Mutating a nanobody against a DUF5082 family protein

The target is a DUF5082 family protein from Sporosarcina, possibly a single domain of it: MTKTELINRRWGYRNQRSQKQLQAYGLAQKLERLKKAKLEFAGIIEDSNYYKKKITNLEIDPGLWKGETEKTYKSDHQNSMEKSISGYIVHLKKVEDGIDNEIERLTTQLTNCQSDIAHLNTSIANITMTISTLKEE

The starting nanobody, numbered sequentially like the target: QVQLQESGGGLVQAGGSLRLSCAASGTISSLEHIGWYRQAPGKERELVAGIYDDGGTNYADSVKSRFTISRDNAKNTVYLQMNSLKPEDTAVYYCAAVDKFALEFDYWGQGTQVTVSS

Backbone model:
Amino acid sequence: MTKTELINRRWGYRNQRSQKQLQAYGLAQKLERLKKAKLEFAGIIEDSNYYKKKITNLEIDPGLWKGETEKTYKSDHQNSMEKSISGYIVHLKKVEDGIDNEIERLTTQLTNCQSDIAHLNTSIANITMTISTLKEE
Amino acid sequence: QVQLQESGGGLVQAGGSLRLSCAASGTISSLEHIGWYRQAPGKERELVAGIYDDGGTNYADSVKSRFTISRDNAKNTVYLQMNSLKPEDTAVYYCAAVDKFALEFDYWGQGTQVTVSS
């Protein structure tokens, strides 16, 4: 190959690397945003568990209730509220799992992109060495 | 460390022209590539034009005949001459640089808004 053909091929590799470097930057930014969202979701889940505990321990005014009807209503009311909050927390945890799965997927894509960049760096270095051994034309 | 400062953005009518400037300071001898990238709302950041340390250039196909990148080594400044501007060129334009020894983008400017009205 001529020196000119090698220089053109090296520019081709450098252009491919430039595209991969931009892609890696975009993946890293998406990952940063997802990790921040995960931290915020973990806080929401913690707050929801705290609120669930406060509802479980709630005392109902006995002046509104009489006998067995009061006991039954108190138990059913607390069970219904606890079930509703528990269902909410289960939903929040499913969303958090979805975030974790997306983080793993994007991390794999970023790793693959970085591997492609490393291979292109090797190709560029090799062709640069070859060019340096050629006499000026 | 390298610092990049963009200027030259603004509002222009379709068919008009703008020239963007990117002033580089710091250890600029370590740079392999300096280029312009753009990001429209809701879209991925994309290459517009760049220049390598050996003088080679790369362009996005959408701008190749309309935009010209150039470098003034005395001023450590890279210019983007944007001619025949279209509404689809509307975006935030970023100057960015790649270090010779790094495997990823290391340096970004703050961005300059270009708005092309019909």

Every structure and every effect on binding described here is computed, not measured.

What happens to binding if we go with asparagine in place of the binder's Leu103? Prediction: it gets weaker. Leu103, in CDR3, only grazes the target's Gln21 and Asn121. Asparagine lies against the target's Ile117 and hydrogen-bonds to Asn121, so the contacts alone don't explain the decline. The starting design remains the baseline.

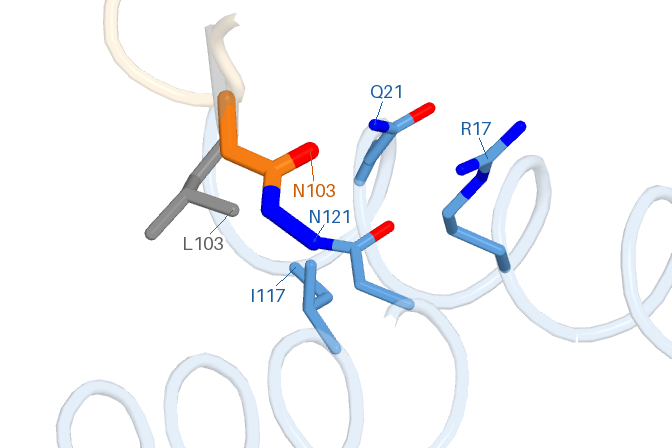
Asparagine (new, orange) in place of Leu103 (old, gray), with the target's Arg17, Gln21, Ile117 and Asn121 in blue. Throughout, dashed lines are the polar contacts of just the one model drawn; only those that persist from model to model count as bonds in the text.

Is phenylalanine in place of Tyr52, together with asparagine in place of Leu103, expected to enhance or reduce affinity? Prediction: strongly reduce it. In the baseline, CDR2's Tyr52 rests on the target's Arg14 and hydrogen-bonds to Asn15 and the backbone of both. Phenylalanine lacks the hydroxyl, but this design has no reliable pose, and the loss can't be assigned to one mutation.

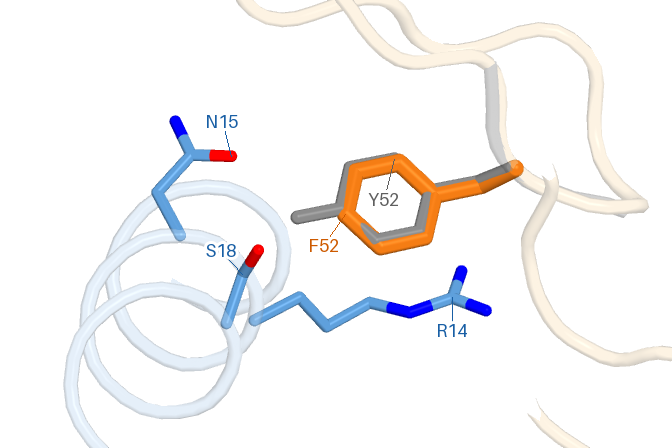
Phenylalanine in place of Tyr52, overlaid on the earlier pose, with the target's Arg14, Asn15 and Ser18.

Is binding lost with phenylalanine in place of Tyr52 and arginine in place of Asp99? Prediction: no, it's gained. Phe52 trades hydrogen bonds for packing against the target's Trp11 and Arg14, while CDR3 position 99 makes no lasting contact before or after. The binder's Phe101 now reaches the target's Asn121 and Ala125, although its Glu32 and Glu44 lose salt bridges. The interface seems to resettle, and the pair enters the baseline with shared credit.

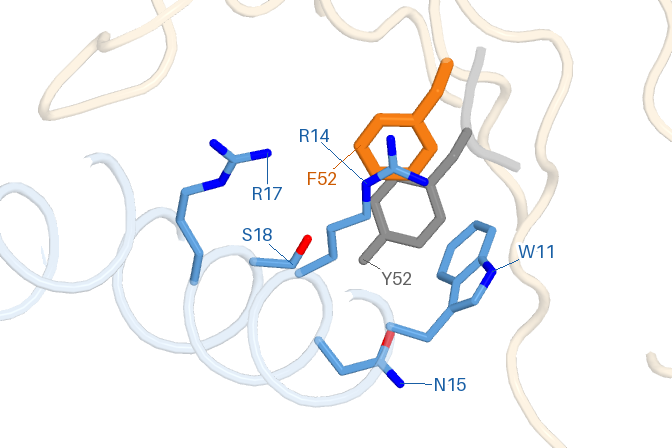
Phenylalanine in place of Tyr52, with the target's Trp11, Arg14, Asn15, Arg17 and Ser18.

Assume isoleucine is introduced in place of Leu103. Does binding drop? Prediction: no, it rises. Leucine by now sits against the target's Ile117 and Ala118. Isoleucine keeps both and adds Gln114, and the binder's Phe105 gains contact with the target's Tyr25. Its branching probably fits this largely nonpolar patch of helix better. Ile103 joins the baseline.

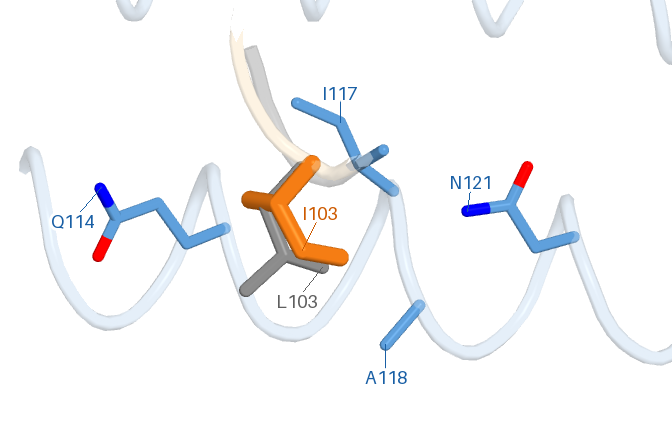
Isoleucine in place of Leu103, with the target's Gln114, Ile117, Ala118 and Asn121.

How does binding respond to arginine in place of Asp54? Prediction: it gets much weaker. Asp54, in CDR2, forms salt bridges with the target's Arg10 and Arg14. Reversing the charge probably turns attraction into repulsion, and no convincing pose emerges.

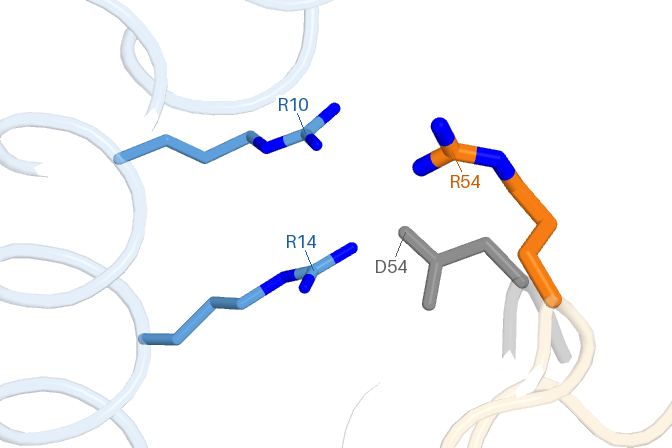
Arginine in place of Asp54, overlaid on the earlier pose, with the target's Arg10 and Arg14.

Is methionine in place of Asp54 expected to be affinity-enhancing or affinity-reducing? Prediction: sharply reducing, with an uncertain pose. Methionine is neutral, so it neither repels the target's two arginines nor forms salt bridges with them. This suggests that losing the negative charge is costly in itself.

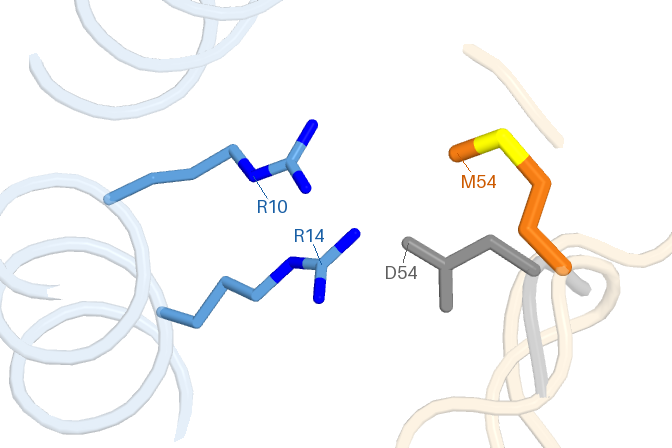
Methionine in place of Asp54, overlaid on the earlier pose, with the target's Arg10 and Arg14.

Is binding lost with tyrosine in place of Asn58? Prediction: yes, it declines steeply, and the binder can't be placed reliably. In this baseline, CDR2's Asn58 only brushes the target's Trp11, Asn15 and Ser18. Light contact need not mean spare room, and a ring may be too bulky here.

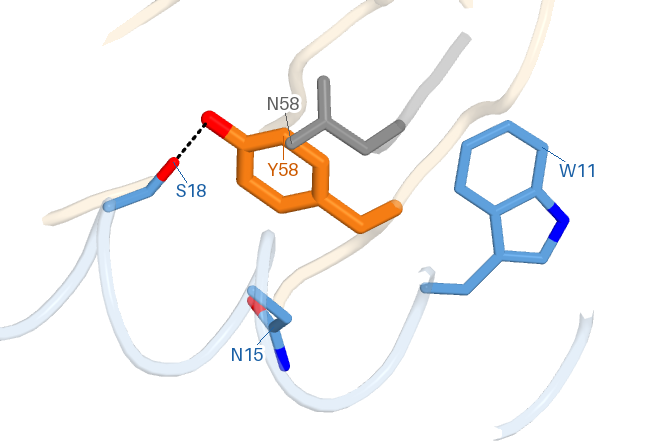
Tyrosine in place of Asn58, with the target's Trp11, Asn15 and Ser18.

Suppose tyrosine goes in place of Ala102. Does binding drop? Prediction: yes, it drops. Either residue hydrogen-bonds to the target's Asn121 through its backbone, so the ring adds no contact. Meanwhile the binder's Phe101 loses its backbone bond to Asn121, and Ile103 leaves the target's Ala118. The extra bulk may nudge CDR3 out of position.

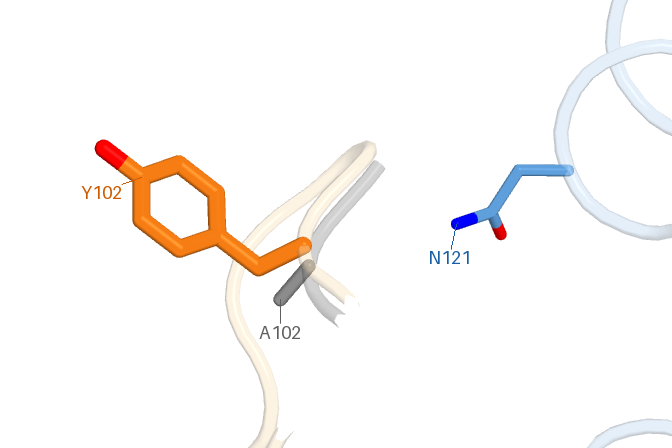
Tyrosine in place of Ala102, with the target's Asn121.

What happens if we go with glutamate in place of Asp54 and methionine in place of Phe105? Prediction: binding is roughly unchanged. Glu54 keeps the salt bridge to the target's Arg14 but not Arg10. Met105, in CDR3, still lies against the target's Gln21 and Leu22 but misses Tyr25. New contacts, including a salt bridge from the binder's Glu32 to Arg14, may compensate. Neither mutation is carried forward.

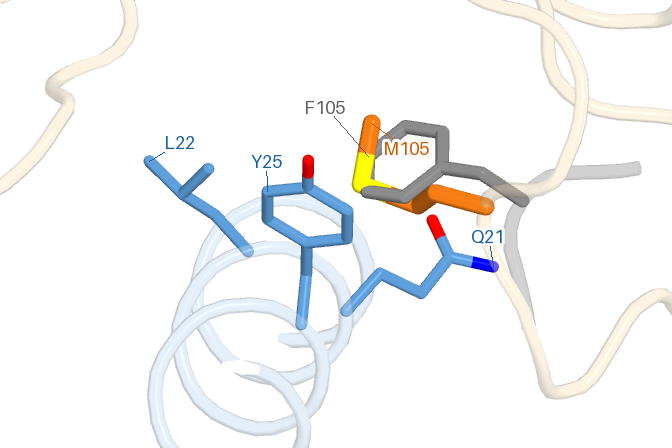
Methionine in place of Phe105, with the target's Gln21, Leu22 and Tyr25.

Is glutamate in place of Asp53, with aspartate in place of Gly56, expected to enhance or reduce affinity? Prediction: enhance it. Asp53 has no lasting contact, and Gly56 skims the target's Trp11. Both new CDR2 residues just reach the target's Arg14, so the added negative charge may suit this basic patch. The binder's Phe52 leaves Trp11, but its Thr57 backbone gains a hydrogen bond there, Asn58 bonds to the target's Asn15, and Glu32 settles against the target's Arg17. Both mutations enter the baseline.

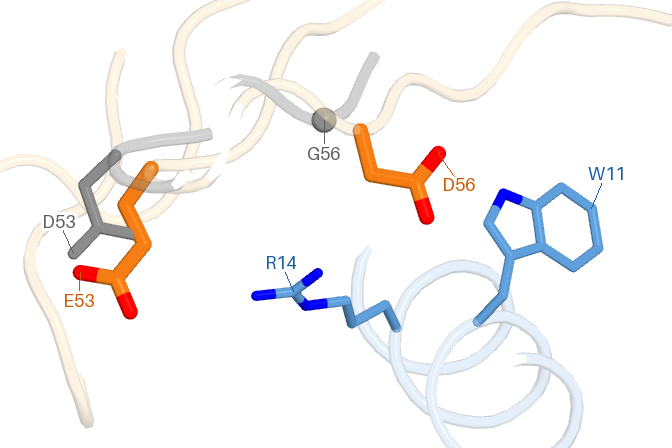
Glutamate in place of Asp53 and aspartate in place of Gly56, with the target's Trp11 and Arg14.

Is binding lost with tyrosine in place of Phe52? Prediction: yes, it declines. Either ring rests on the target's Arg14, and the restored hydroxyl finds no hydrogen bond. The binder's Asp56 gains a salt bridge to Arg14, but its Asn58 loses the target's Trp11 and Asn15. In this setting the hydroxyl seems to unsettle its neighbours.

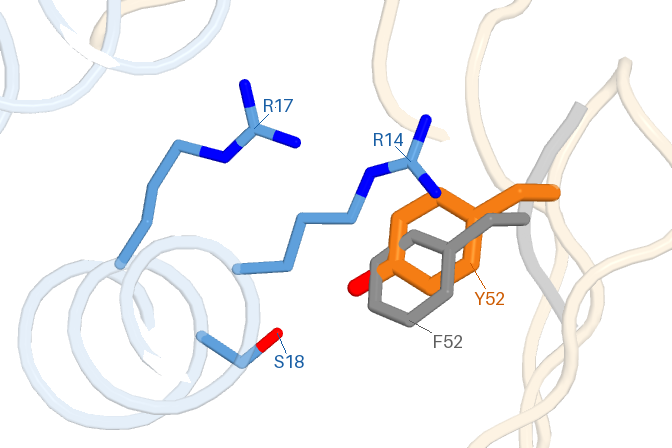
Tyrosine in place of Phe52, with the target's Arg14, Arg17 and Ser18.

Assume lysine is introduced in place of Phe105. Does binding drop? Prediction: yes, by a lot. Phenylalanine covers the target's Gln21, Leu22 and Tyr25, whereas lysine holds no steady contact, and the binder's Arg45 loses its hydrogen bond to Tyr25. Given that the methionine design holds level, this patch probably needs a nonpolar partner, though not necessarily a ring.

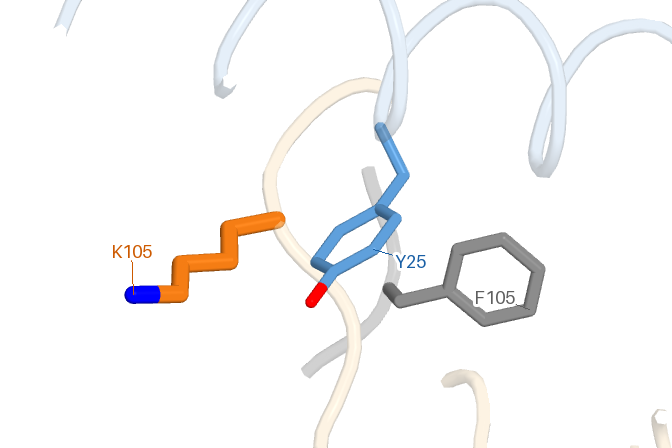
Lysine in place of Phe105, with the old binder overlaid on the new pose beside the target's Tyr25.

What becomes of binding with lysine in place of Asn58 and tryptophan in place of Ala102? Prediction: it gets far weaker, leaving no dependable pose. Asn58 by now lies against the target's Trp11 and hydrogen-bonds to Asn15 and Ser18, while Ala102's backbone bonds to the target's Gln21 and Asn121. Both replacements are larger, and either could disrupt these bonds.

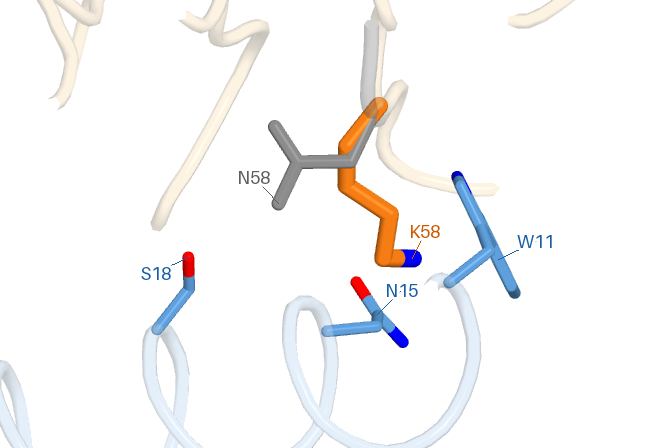
Lysine in place of Asn58, overlaid on the earlier pose, with the target's Trp11, Asn15 and Ser18.

Are leucines in place of Phe52 and Val98 expected to be affinity-enhancing or affinity-reducing? Prediction: heavily reducing, with the pose in doubt. Phe52 rests on the target's Arg14, and CDR3's Val98 on the target's Gln21. Losing a flat ring beside arginine could matter, as could crowding at 98, but this design can't separate them.

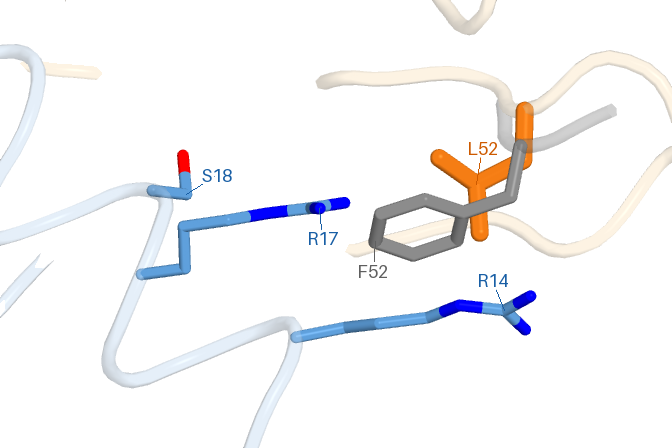
Leucine in place of Phe52, with the target's Arg14, Arg17 and Ser18.

Is binding lost with serine in place of Asp56? Prediction: yes, it declines. Both residues make only glancing contact with the target's Trp11 and Arg14, but with serine the binder's Asn58 and Glu32 lose packing against the target's Trp11 and Arg17, respectively. Aspartate's charge may help hold the loop near the arginines without a steady salt bridge.

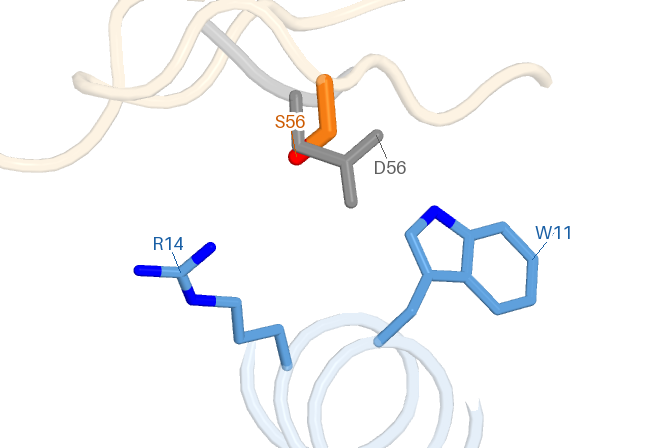
Serine in place of Asp56, with the target's Trp11 and Arg14.

Suppose tryptophan goes in place of Asn58. Does binding drop? Prediction: yes, sharply, and no trustworthy pose remains. The large ring probably can't fit against the target's Trp11 or reproduce asparagine's hydrogen bonds to Asn15 and Ser18, in keeping with the tyrosine design.

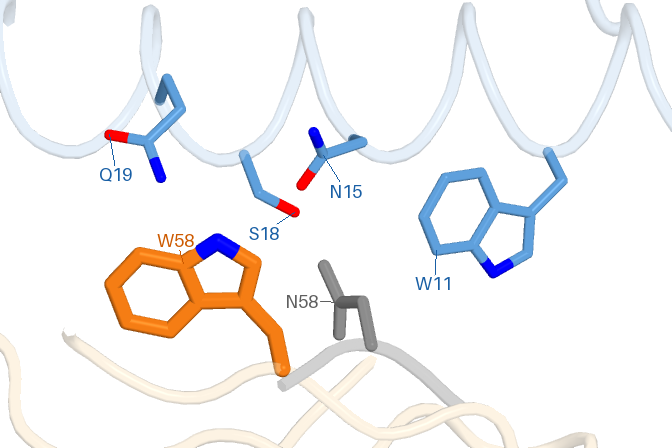
Tryptophan in place of Asn58, with the target's Trp11, Asn15, Ser18 and Gln19.

The best design carries Phe52, Glu53, Asp56, Arg99 and Ile103. It is predicted to bind far better than the start, with a confidently modelled interface: QVQLQESGGGLVQAGGSLRLSCAASGTISSLEHIGWYRQAPGKERELVAGIFEDGDTNYADSVKSRFTISRDNAKNTVYLQMNSLKPEDTAVYYCAAVRKFAIEFDYWGQGTQVTVSS

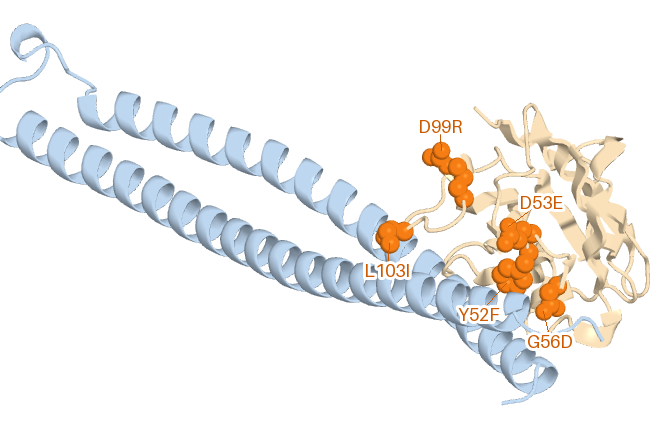
The final complex, with the target pale blue, the binder pale orange and the mutated side chains as orange spheres.

The predictions favor a binder that meets the target's Arg10, Arg14 and Arg17 with negative charge: Glu32 and Asp54 make the salt bridges, with Asp56 nearby. They favor phenylalanine at 52 against Arg14, and a compact, polar Asn58 beside the target's Trp11, Asn15 and Ser18.

For the target's Gln21, Leu22 and Tyr25, they favor nonpolar cover from Phe105, supported by Val98 and the framework's Tyr37, Arg45 and Trp108. Isoleucine at 103 suits the target's Gln114, Ile117 and Ala118, and a small residue at 102 seems to preserve CDR3's backbone bonds to Asn121. They argue against removing or reversing the charge at binder position 54, adding bulk at 58 or 102, and putting lysine at 105.